Mutations in a nanobody designed against a gamma-butyrobetaine hydroxylase-like domain

The target is a gamma-butyrobetaine hydroxylase-like N-terminal domain-containing protein from a Deltaproteobacteria bacterium.

Target sequence: MLKLKKKTKPEKILMGDELYILWQDGKESHIKYFDLRDSCPCATCIDEFSGLKKLDPKTIPKDVRPLRSEYVGNYALRVYWSDSHDTGIFHYKMLRTFNNSQ

Starting nanobody, numbered sequentially along the chain: QVQLQESGGGLEQAGDSLRLSCAASGLTLSTNFMGWFRQAPGKEREFVAYIDSSGDDTYYTNSVKGRFTISRDNAKNTVYLQMNSLKPEDTAVYYCARLKNYVPFLRAYYYDYWGQGTQVTVSS

Computed backbone of the complex, before any changes:
Amino acid sequence: MLKLKKKTKPEKILMGDELYILWQDGKESHIKYFDLRDSCPCATCIDEFSGLKKLDPKTIPKDVRPLRSEYVGNYALRVYWSDSHDTGIFHYKMLRTFNNSQ
Amino acid sequence: QVQLQESGGGLEQAGDSLRLSCAASGLTLSTNFMGWFRQAPGKEREFVAYIDSSGDDTYYTNSVKGRFTISRDNAKNTVYLQMNSLKPEDTAVYYCARLKNYVPFLRAYYYDYWGQGTQVTVSS
């Protein structure tokens, strides 16, 4: 279970007005829920092999928020969304790069 | 029937300390994440502090960090909020609540059992 590096291993995850992550290297991520939902990596949202985005952002409610969440092993966060989308598993290494792409 | 009962509120002067208690019945706190919230008149209920089921993971809103300490005694089925260096802006009704999730959520919407609240008033 040593597949995560310090910069992609969370120290703390908080579901506030935004997703907040304190990483073990001391860096922080602040991710808006709309942007997180828009980035969902599941097969209905993104083609797994080509990486082409299937999800149309116009179909995402502006007030989308998590209804609940759970840890997936030691490597990801699953989020159950208010738009009834529940297949999103967000790997920590993807979450760490989020602020640089958004 | 689940009940949470806060106690320990009162009238204090700035700089004083106060300890709030939240006793549970019908709910075993040792398997539950708990939070303290407060509500000043005319404001939304705001997050104060969170504690996980073991007491090892805690988090505080910025305005109370270093002054307030959340703790739990699972044998007594009770959660506490130690409030030191009280300020007039701490004046509010304080509520304890159970988080219905095991990833920390900070908004009151995610808490499903609430106490009746205890008034804390801090005069300058």
């Amino acid at each position: 279970m040593l597949k995560l590096k310090k910069k992609t291993k969370p120290e703390k995850i908080l579901m506030g007005d935004e997703l907040y992550i304190l990483w073990q290297d001391g860096k922080e991520s602040h991710i808006k829920y709309f942007d997180l939902r828009d980035s969902c990596p599941c097969a209905t949202c993104i083609d797994e092999f080509s990486g082409l985005k299937k999800l149309d952002p116009k179909t995402i409610p502006k007030d989308v928020r998590p209804l609940r969440s759970e840890y997936v092993g030691n490597y990801a966060l699953r989020v159950y969304w208010s738009d009834s989308h529940d297949t999103g598993i967000f790997h920590y290494k993807m979450l760490r790069t989020f602020n640089n792409s958004q | 029937q689940v009940q949470l009962q806060e106690s320990g509120g009162g009238l204090e002067q700035a700089g004083d300390s106060l300890r709030l208690s939240c006793a549970a019945s019908g709910l075993t706190l040792s398997t539950n994440f708990m939070g303290w919230f407060r509500q000043a008149p005319g404001k939304e209920r705001e997050f104060v502090a969170y504690i996980d089921s073991s007491g090892d993971d805690t988090y505080y809103t910025n305005s109370v960090k270093g002054r307030f300490t959340i703790s739990r005694d699972n044998a007594k089925n009770t959660v506490y909020l130690q409030m030191n260096s009280l300020k007039p802006e701490d004046t509010a009704v304080y509520y304890c609540a159970r988080l219905k999730n095991y990833v920390p959520f900070l908004r009151a919407y995610y808490y499903d059992y609430w106490g009746q609240g205890t008034q804390v008033t801090v005069s300058s």

All structures and binding outcomes here are computed predictions, not measurements.

1. The binder bearing Y102S/Y109R is predicted to stick to the target far worse than the current lead, the starting design. In the binder's CDR3 loop, Tyr102 only grazes target Tyr71, whereas Tyr109 lies against target Arg65 and hydrogen-bonds to it. The variant has no reliable bound structure, and this pair alone cannot show which mutation is responsible.

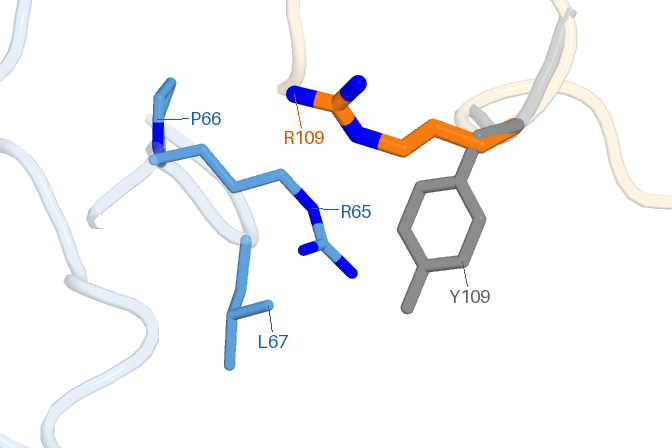
Y109R overlaid on the earlier pose, with the old side chain gray, the new one orange and target Arg65, Pro66 and Leu67 blue. Only one of the repeated predictions is pictured each time, with dashes for its possible hydrogen bonds; the text goes by what most predictions agree on, which may be fewer bonds.

2. Versus the current lead, Y109R alone is predicted to bind far worse. This mutation is therefore enough to leave the binder's placement uncertain. It probably costs the aromatic packing against target Arg65 while bringing two positive charges together.

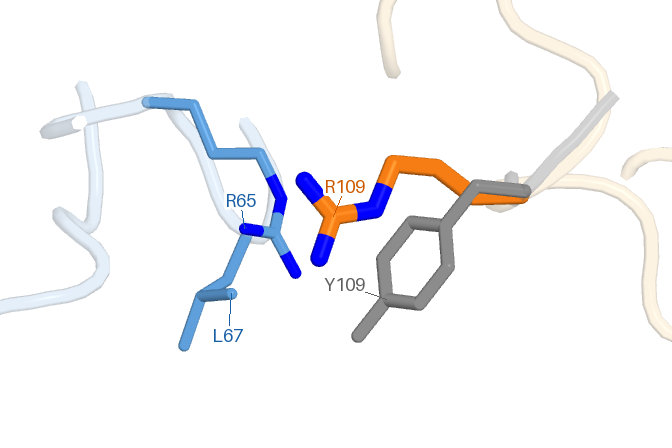
Y109R overlaid on the earlier pose, beside target Arg65 and Leu67.

3. Modelled binding after L106K/Y110S falls far below that of the current lead. Binder Leu106 rests on target Leu14 and Gly16 and pairs its backbone with Met15, while binder Tyr110 contacts target Leu67 and hydrogen-bonds to the Pro66 backbone. No dependable complex emerges, plausibly because polar side chains replace hydrophobic surface at one or both sites.

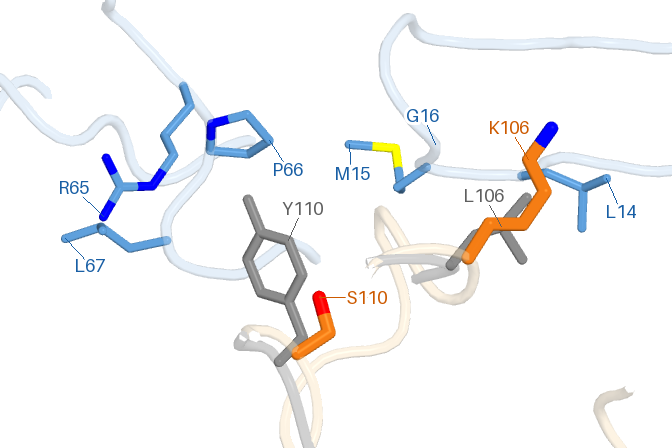
L106K/Y110S overlaid on the earlier pose, with target Leu14 to Gly16 and Arg65 to Leu67.

4. The binder bearing Y102S/P104I is predicted to stick better than the current lead, and replaces it. Binder Ser102 only brushes target Ser69 to Tyr71. Binder Ile104, like the proline, contacts target Leu14 and forms a backbone hydrogen bond with Met15. Isoleucine may suit this strand-like pairing, but the contacts hardly change and neither mutation can be credited alone.

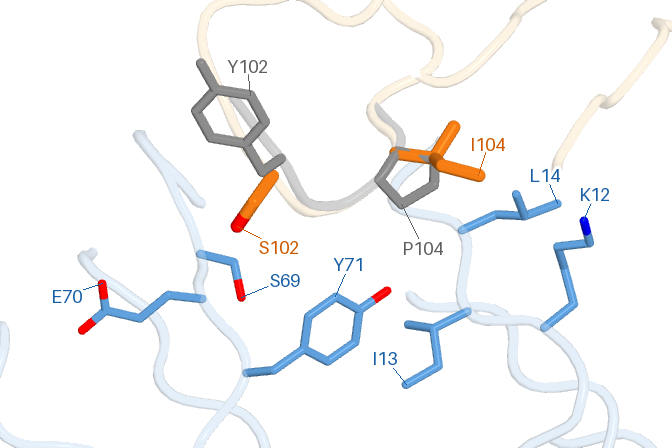
Y102S/P104I with target Lys12 to Leu14 and Ser69 to Tyr71.

5. Versus the current lead, F33A/F105P is expected to bind far worse. Binder Phe33, in CDR1, has no consistent target contact, but Phe105 sits among target Met15, Pro66, Arg68 and Ser69. The variant cannot be placed reliably. Losing the Phe105 ring and constraining the backbone with proline is the likelier cause.

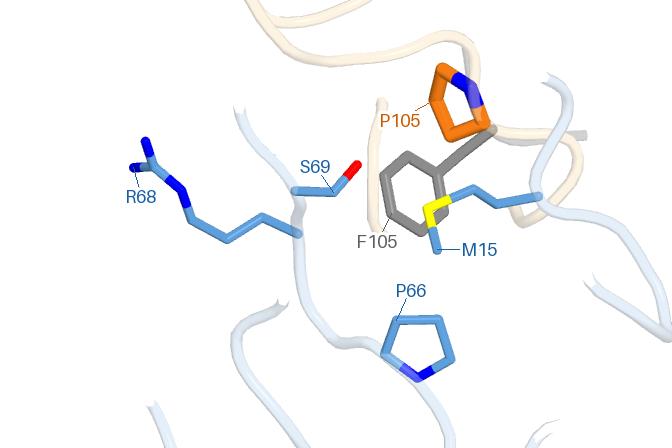
F105P with target Met15, Pro66, Arg68 and Ser69.

6. Computed binding after I104S drops sharply relative to the current lead. Serine could in principle keep the backbone hydrogen bond to target Met15, yet no convincing complex forms. This suggests that binder position 104 also needs a nonpolar side chain against target Leu14.

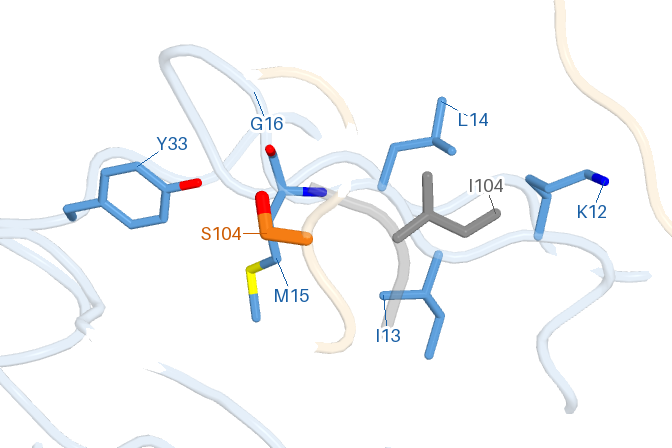
I104S overlaid on the earlier pose, with target Lys12 to Gly16 and Tyr33.

7. The binder bearing T58V/N101D is predicted to stick worse than the current lead. Binder Val58, in CDR2, retains the backbone hydrogen bond to target Lys12. Binder Asp101, like the asparagine, contacts target Arg68 and hydrogen-bonds to the Ser69 backbone. The new charge yields no salt bridge, and the unchanged contacts do not explain the decline.

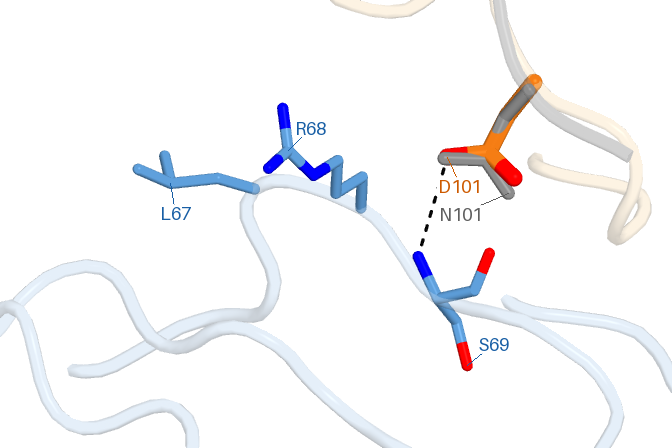
N101D with target Leu67, Arg68 and Ser69.

8. Versus the current lead, K100N is predicted to bind better, and it is carried forward. Neither lysine nor asparagine at this CDR3 position contacts the target consistently, but binder Tyr110 gains a hydrogen bond to target Arg65. The benefit may be indirect, through loop conformation or reduced positive charge near the target's arginines.

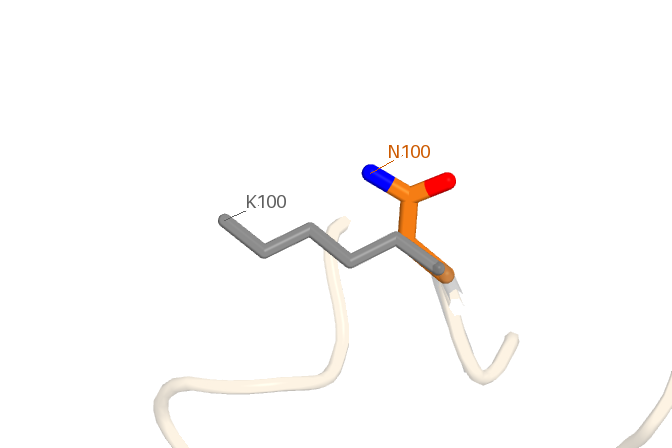
K100N, with no target residue close enough to draw.

9. Modelled binding after V103L/Y110F moves steeply downward from the current lead. Binder Val103 fits against target Met15, Ser69, Glu70 and Tyr71, and binder Tyr110 hydrogen-bonds to target Arg65 and the Pro66 backbone. The variant's placement is uncertain. Leucine may crowd the valine's site and phenylalanine lacks the tyrosine hydroxyl, but their effects are not separated.

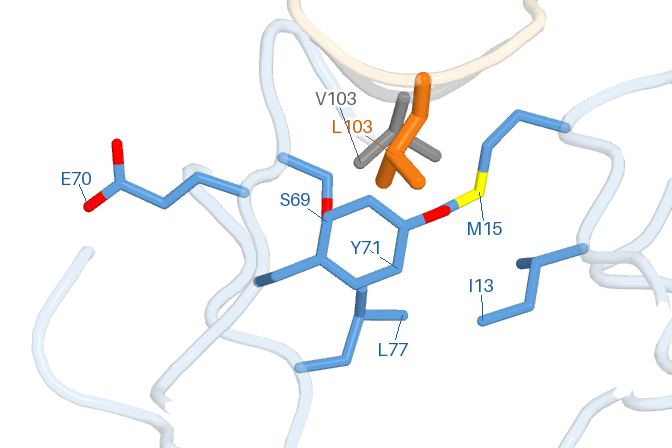
V103L with target Ile13, Met15, Ser69 to Tyr71 and Leu77.

10. The binder bearing Y59L/F105Y is expected to hold the target far less well than the current lead. Binder Tyr59, in CDR2, leans on target Leu14, and binder Phe105 occupies the site between target Met15 and Arg68. No trustworthy complex results. That site may not accommodate an added hydroxyl, or the loss of the ring at position 59 may matter.

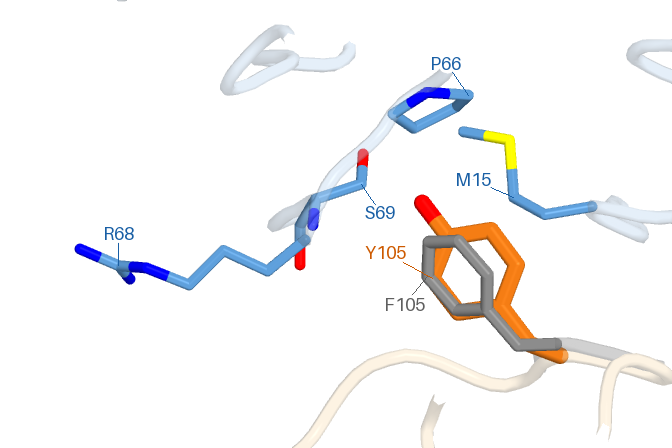
F105Y overlaid on the earlier pose, with target Met15, Pro66, Arg68 and Ser69.

11. Versus the current lead, F33G/M34I is predicted to bind better, and both mutations are kept. Neither CDR1 position has a persistent target contact before or after, so the contacts do not explain the gain. A change in how the nanobody supports CDR3 is one possibility.

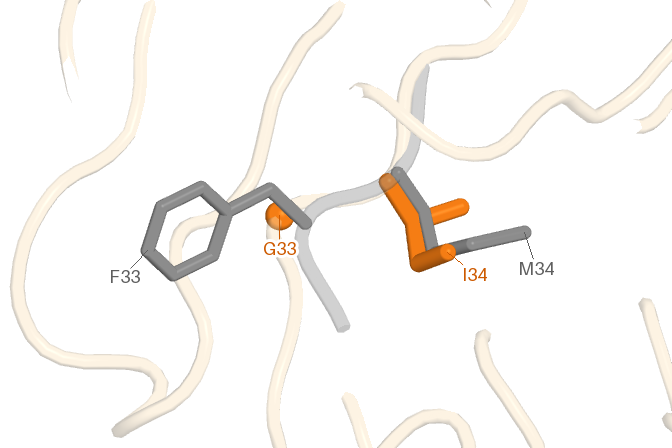
F33G/M34I, with no target residue close enough to draw.

12. Computed binding after N101D/Y109K falls far below that of the current lead. Binder Asn101 and Tyr109 lie against target Arg68 and Arg65, respectively, and the variant lacks a reliable bound arrangement. Lys109 may be unfavorable beside the target's arginine, as inferred for Y109R, although N101D also appeared in a poorer variant and could contribute.

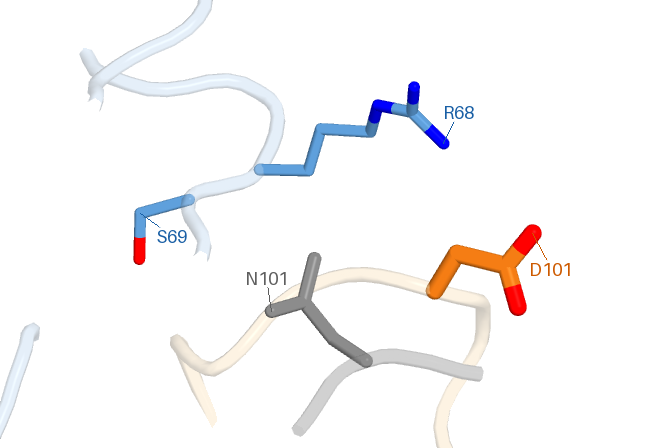
N101D with target Arg68 and Ser69.

13. The binder bearing Y59F is predicted to stick about as well as the current lead, which stays unchanged. Binder Phe59 contacts target Leu14 as the tyrosine does, and binder Leu106 regains a contact with the same residue. The hydroxyl at position 59 thus appears dispensable.

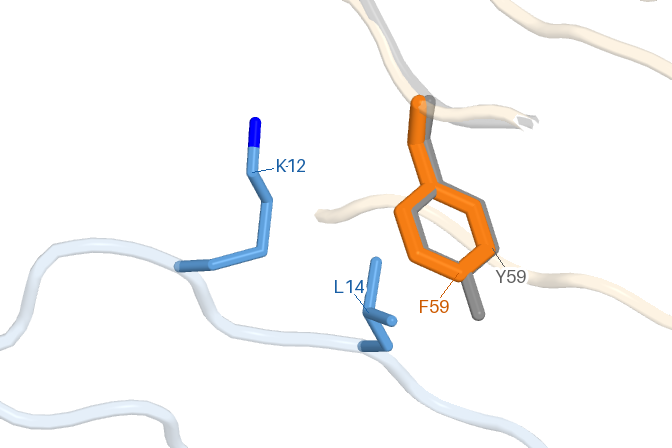
Y59F with target Lys12 and Leu14.

14. Versus the current lead, S102Q/R107Y is expected to bind far worse. Binder Ser102 only skims target Ser69 to Tyr71, whereas binder Arg107 forms a salt bridge with target Asp17. The variant has no well-defined complex. Loss of the charge pair is the more plausible cause, since position 102 accommodates a bulky tyrosine in the starting design.

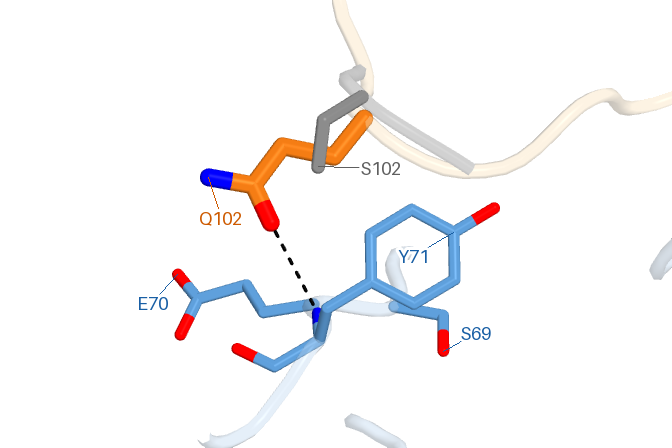
S102Q with target Ser69, Glu70 and Tyr71.

15. Modelled binding after I104L moves sharply downward from the current lead. Binder Ile104 contacts target Leu14 and pairs with the Met15 backbone, but its equally hydrophobic isomer gives no dependable placement. Because proline is tolerated and serine is not, the position may need nonpolar bulk held close to the backbone.

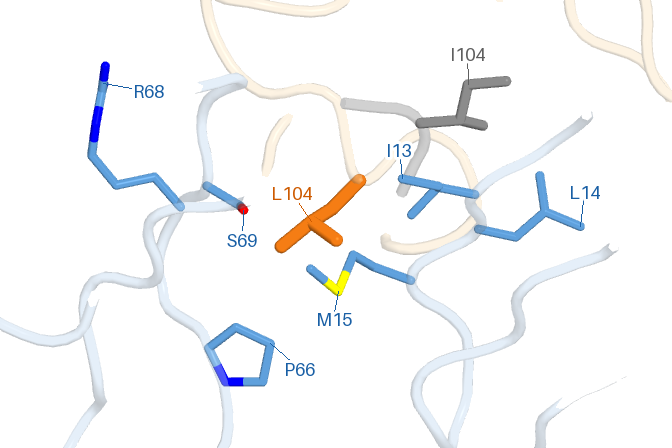
I104L overlaid on the earlier pose, with target Ile13 to Met15, Pro66, Arg68 and Ser69.

16. The binder bearing T58R/F105I is predicted to stick far worse than the current lead. Binder Thr58 makes a backbone hydrogen bond to target Lys12, and binder Phe105 bridges target Met15 and the segment around Arg68. The variant's contacts cannot be assigned with confidence. Arginine may repel the lysine, and isoleucine may fill the ring's site poorly.

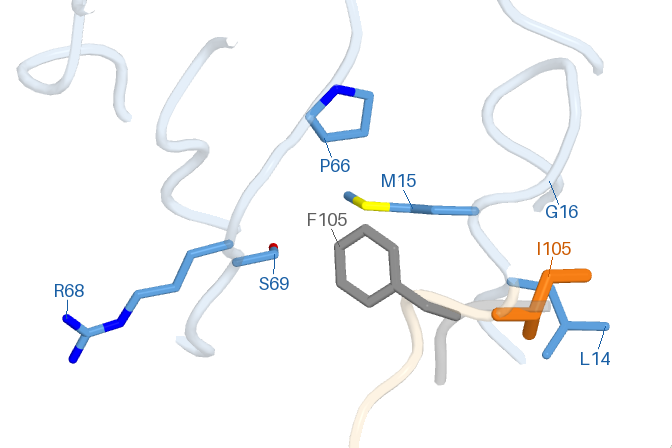
F105I with target Leu14 to Gly16, Pro66, Arg68 and Ser69.

17. Versus the current lead, R107K/Y110M is predicted to bind better, and it becomes the lead. Binder Lys107 keeps the salt bridge to target Asp17 and adds contact with Gly16. Binder Met110 still rests on target Leu67 but gives up the tyrosine's hydrogen bonds, which therefore seem inessential here. Binder Tyr109 shifts its hydrogen bond from target Arg65 to the Pro66 backbone, and binder Leu106 regains contact with target Leu14. Either mutation, or both, may account for the gain.

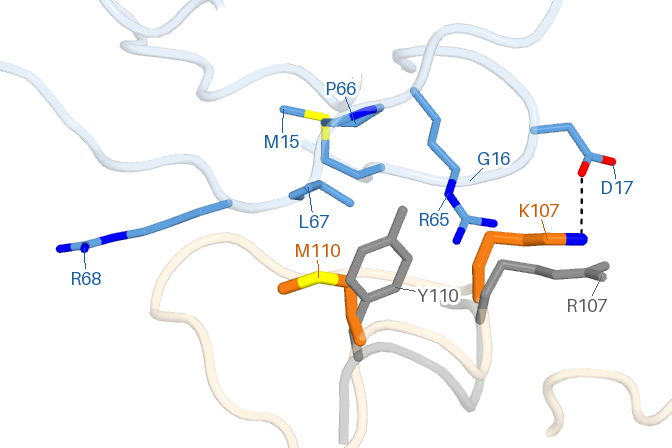
R107K/Y110M with target Met15 to Asp17 and Arg65 to Arg68.

18. Computed binding after D57E/V103K drops far below that of the current lead. Binder Asp57, in CDR2, now has only marginal contact with target Lys12, while binder Val103 nestles against target Met15 and Ser69 to Tyr71. No reliable complex forms, more likely because of the long, charged lysine in the valine's site than the conservative exchange of acids.

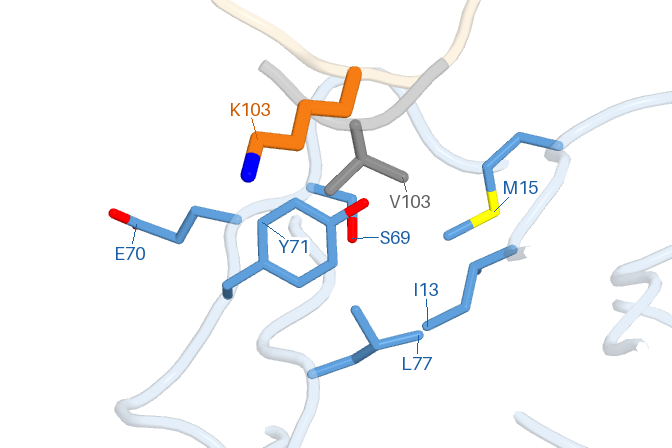
V103K overlaid on the earlier pose, with target Ile13, Met15, Ser69 to Tyr71 and Leu77.

19. The binder bearing V103S is predicted to stick far worse than the current lead. Serine is unlikely to crowd the site, yet this variant also lacks a convincing placement. Valine's nonpolar contact with target Met15 and Tyr71 therefore seems important.

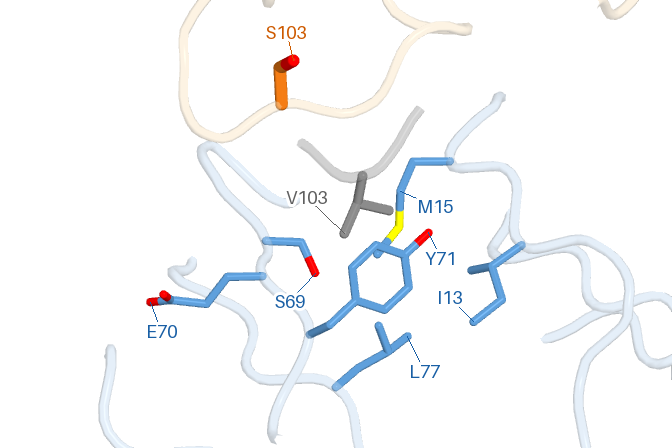
V103S overlaid on the earlier pose, with target Ile13, Met15, Ser69 to Tyr71 and Leu77.

The best design overall is variant 17, which carries F33G/M34I/K100N/Y102S/P104I/R107K/Y110M. It is predicted to bind far better than the starting nanobody, and its interface is modelled with confidence.

Final sequence: QVQLQESGGGLEQAGDSLRLSCAASGLTLSTNGIGWFRQAPGKEREFVAYIDSSGDDTYYTNSVKGRFTISRDNAKNTVYLQMNSLKPEDTAVYYCARLNNSVIFLKAYMYDYWGQGTQVTVSS

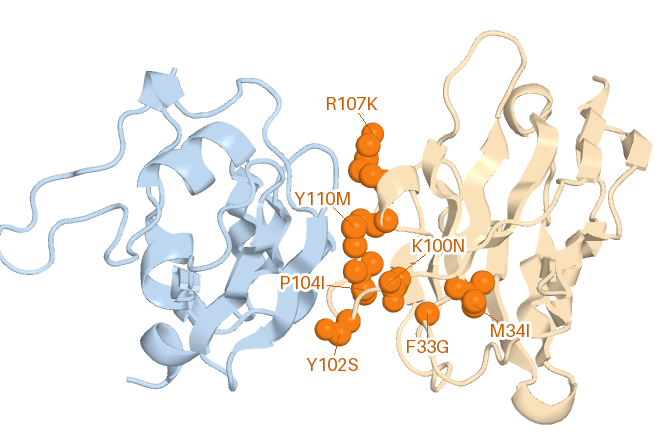
The final complex, with the target pale blue, the binder pale orange and side chains that differ from the start as orange spheres.

The predictions favor a binder whose CDR3 spans two target segments, Leu14 to Asp17 and Arg65 to Tyr71, with binder positions 104 and 106 hydrogen-bonded, backbone to backbone, to target Met15. The preferred binder core is hydrophobic and closely fitted: a compact valine at 103, isoleucine at 104, phenylalanine at 105 and leucine at 106. Around it, the models favor a positive side chain at 107 for target Asp17, tyrosine at 109 against target Arg65 and asparagine at 101 beside target Arg68. Methionine or tyrosine at 110 covers target Leu67, and either tyrosine or phenylalanine at 59 serves against target Leu14. Binder positions without steady contacts, namely 100 and the 33/34 pair, can also improve predicted binding.

The clearest choices to avoid, each tested alone, are serine at 103, serine or leucine at 104, and arginine at 109. Paired mutations argue less directly against larger residues at 103, replacement of Phe105, aspartate at 101, lysine at 106 or 109, loss of the charge at 107 and serine at 110.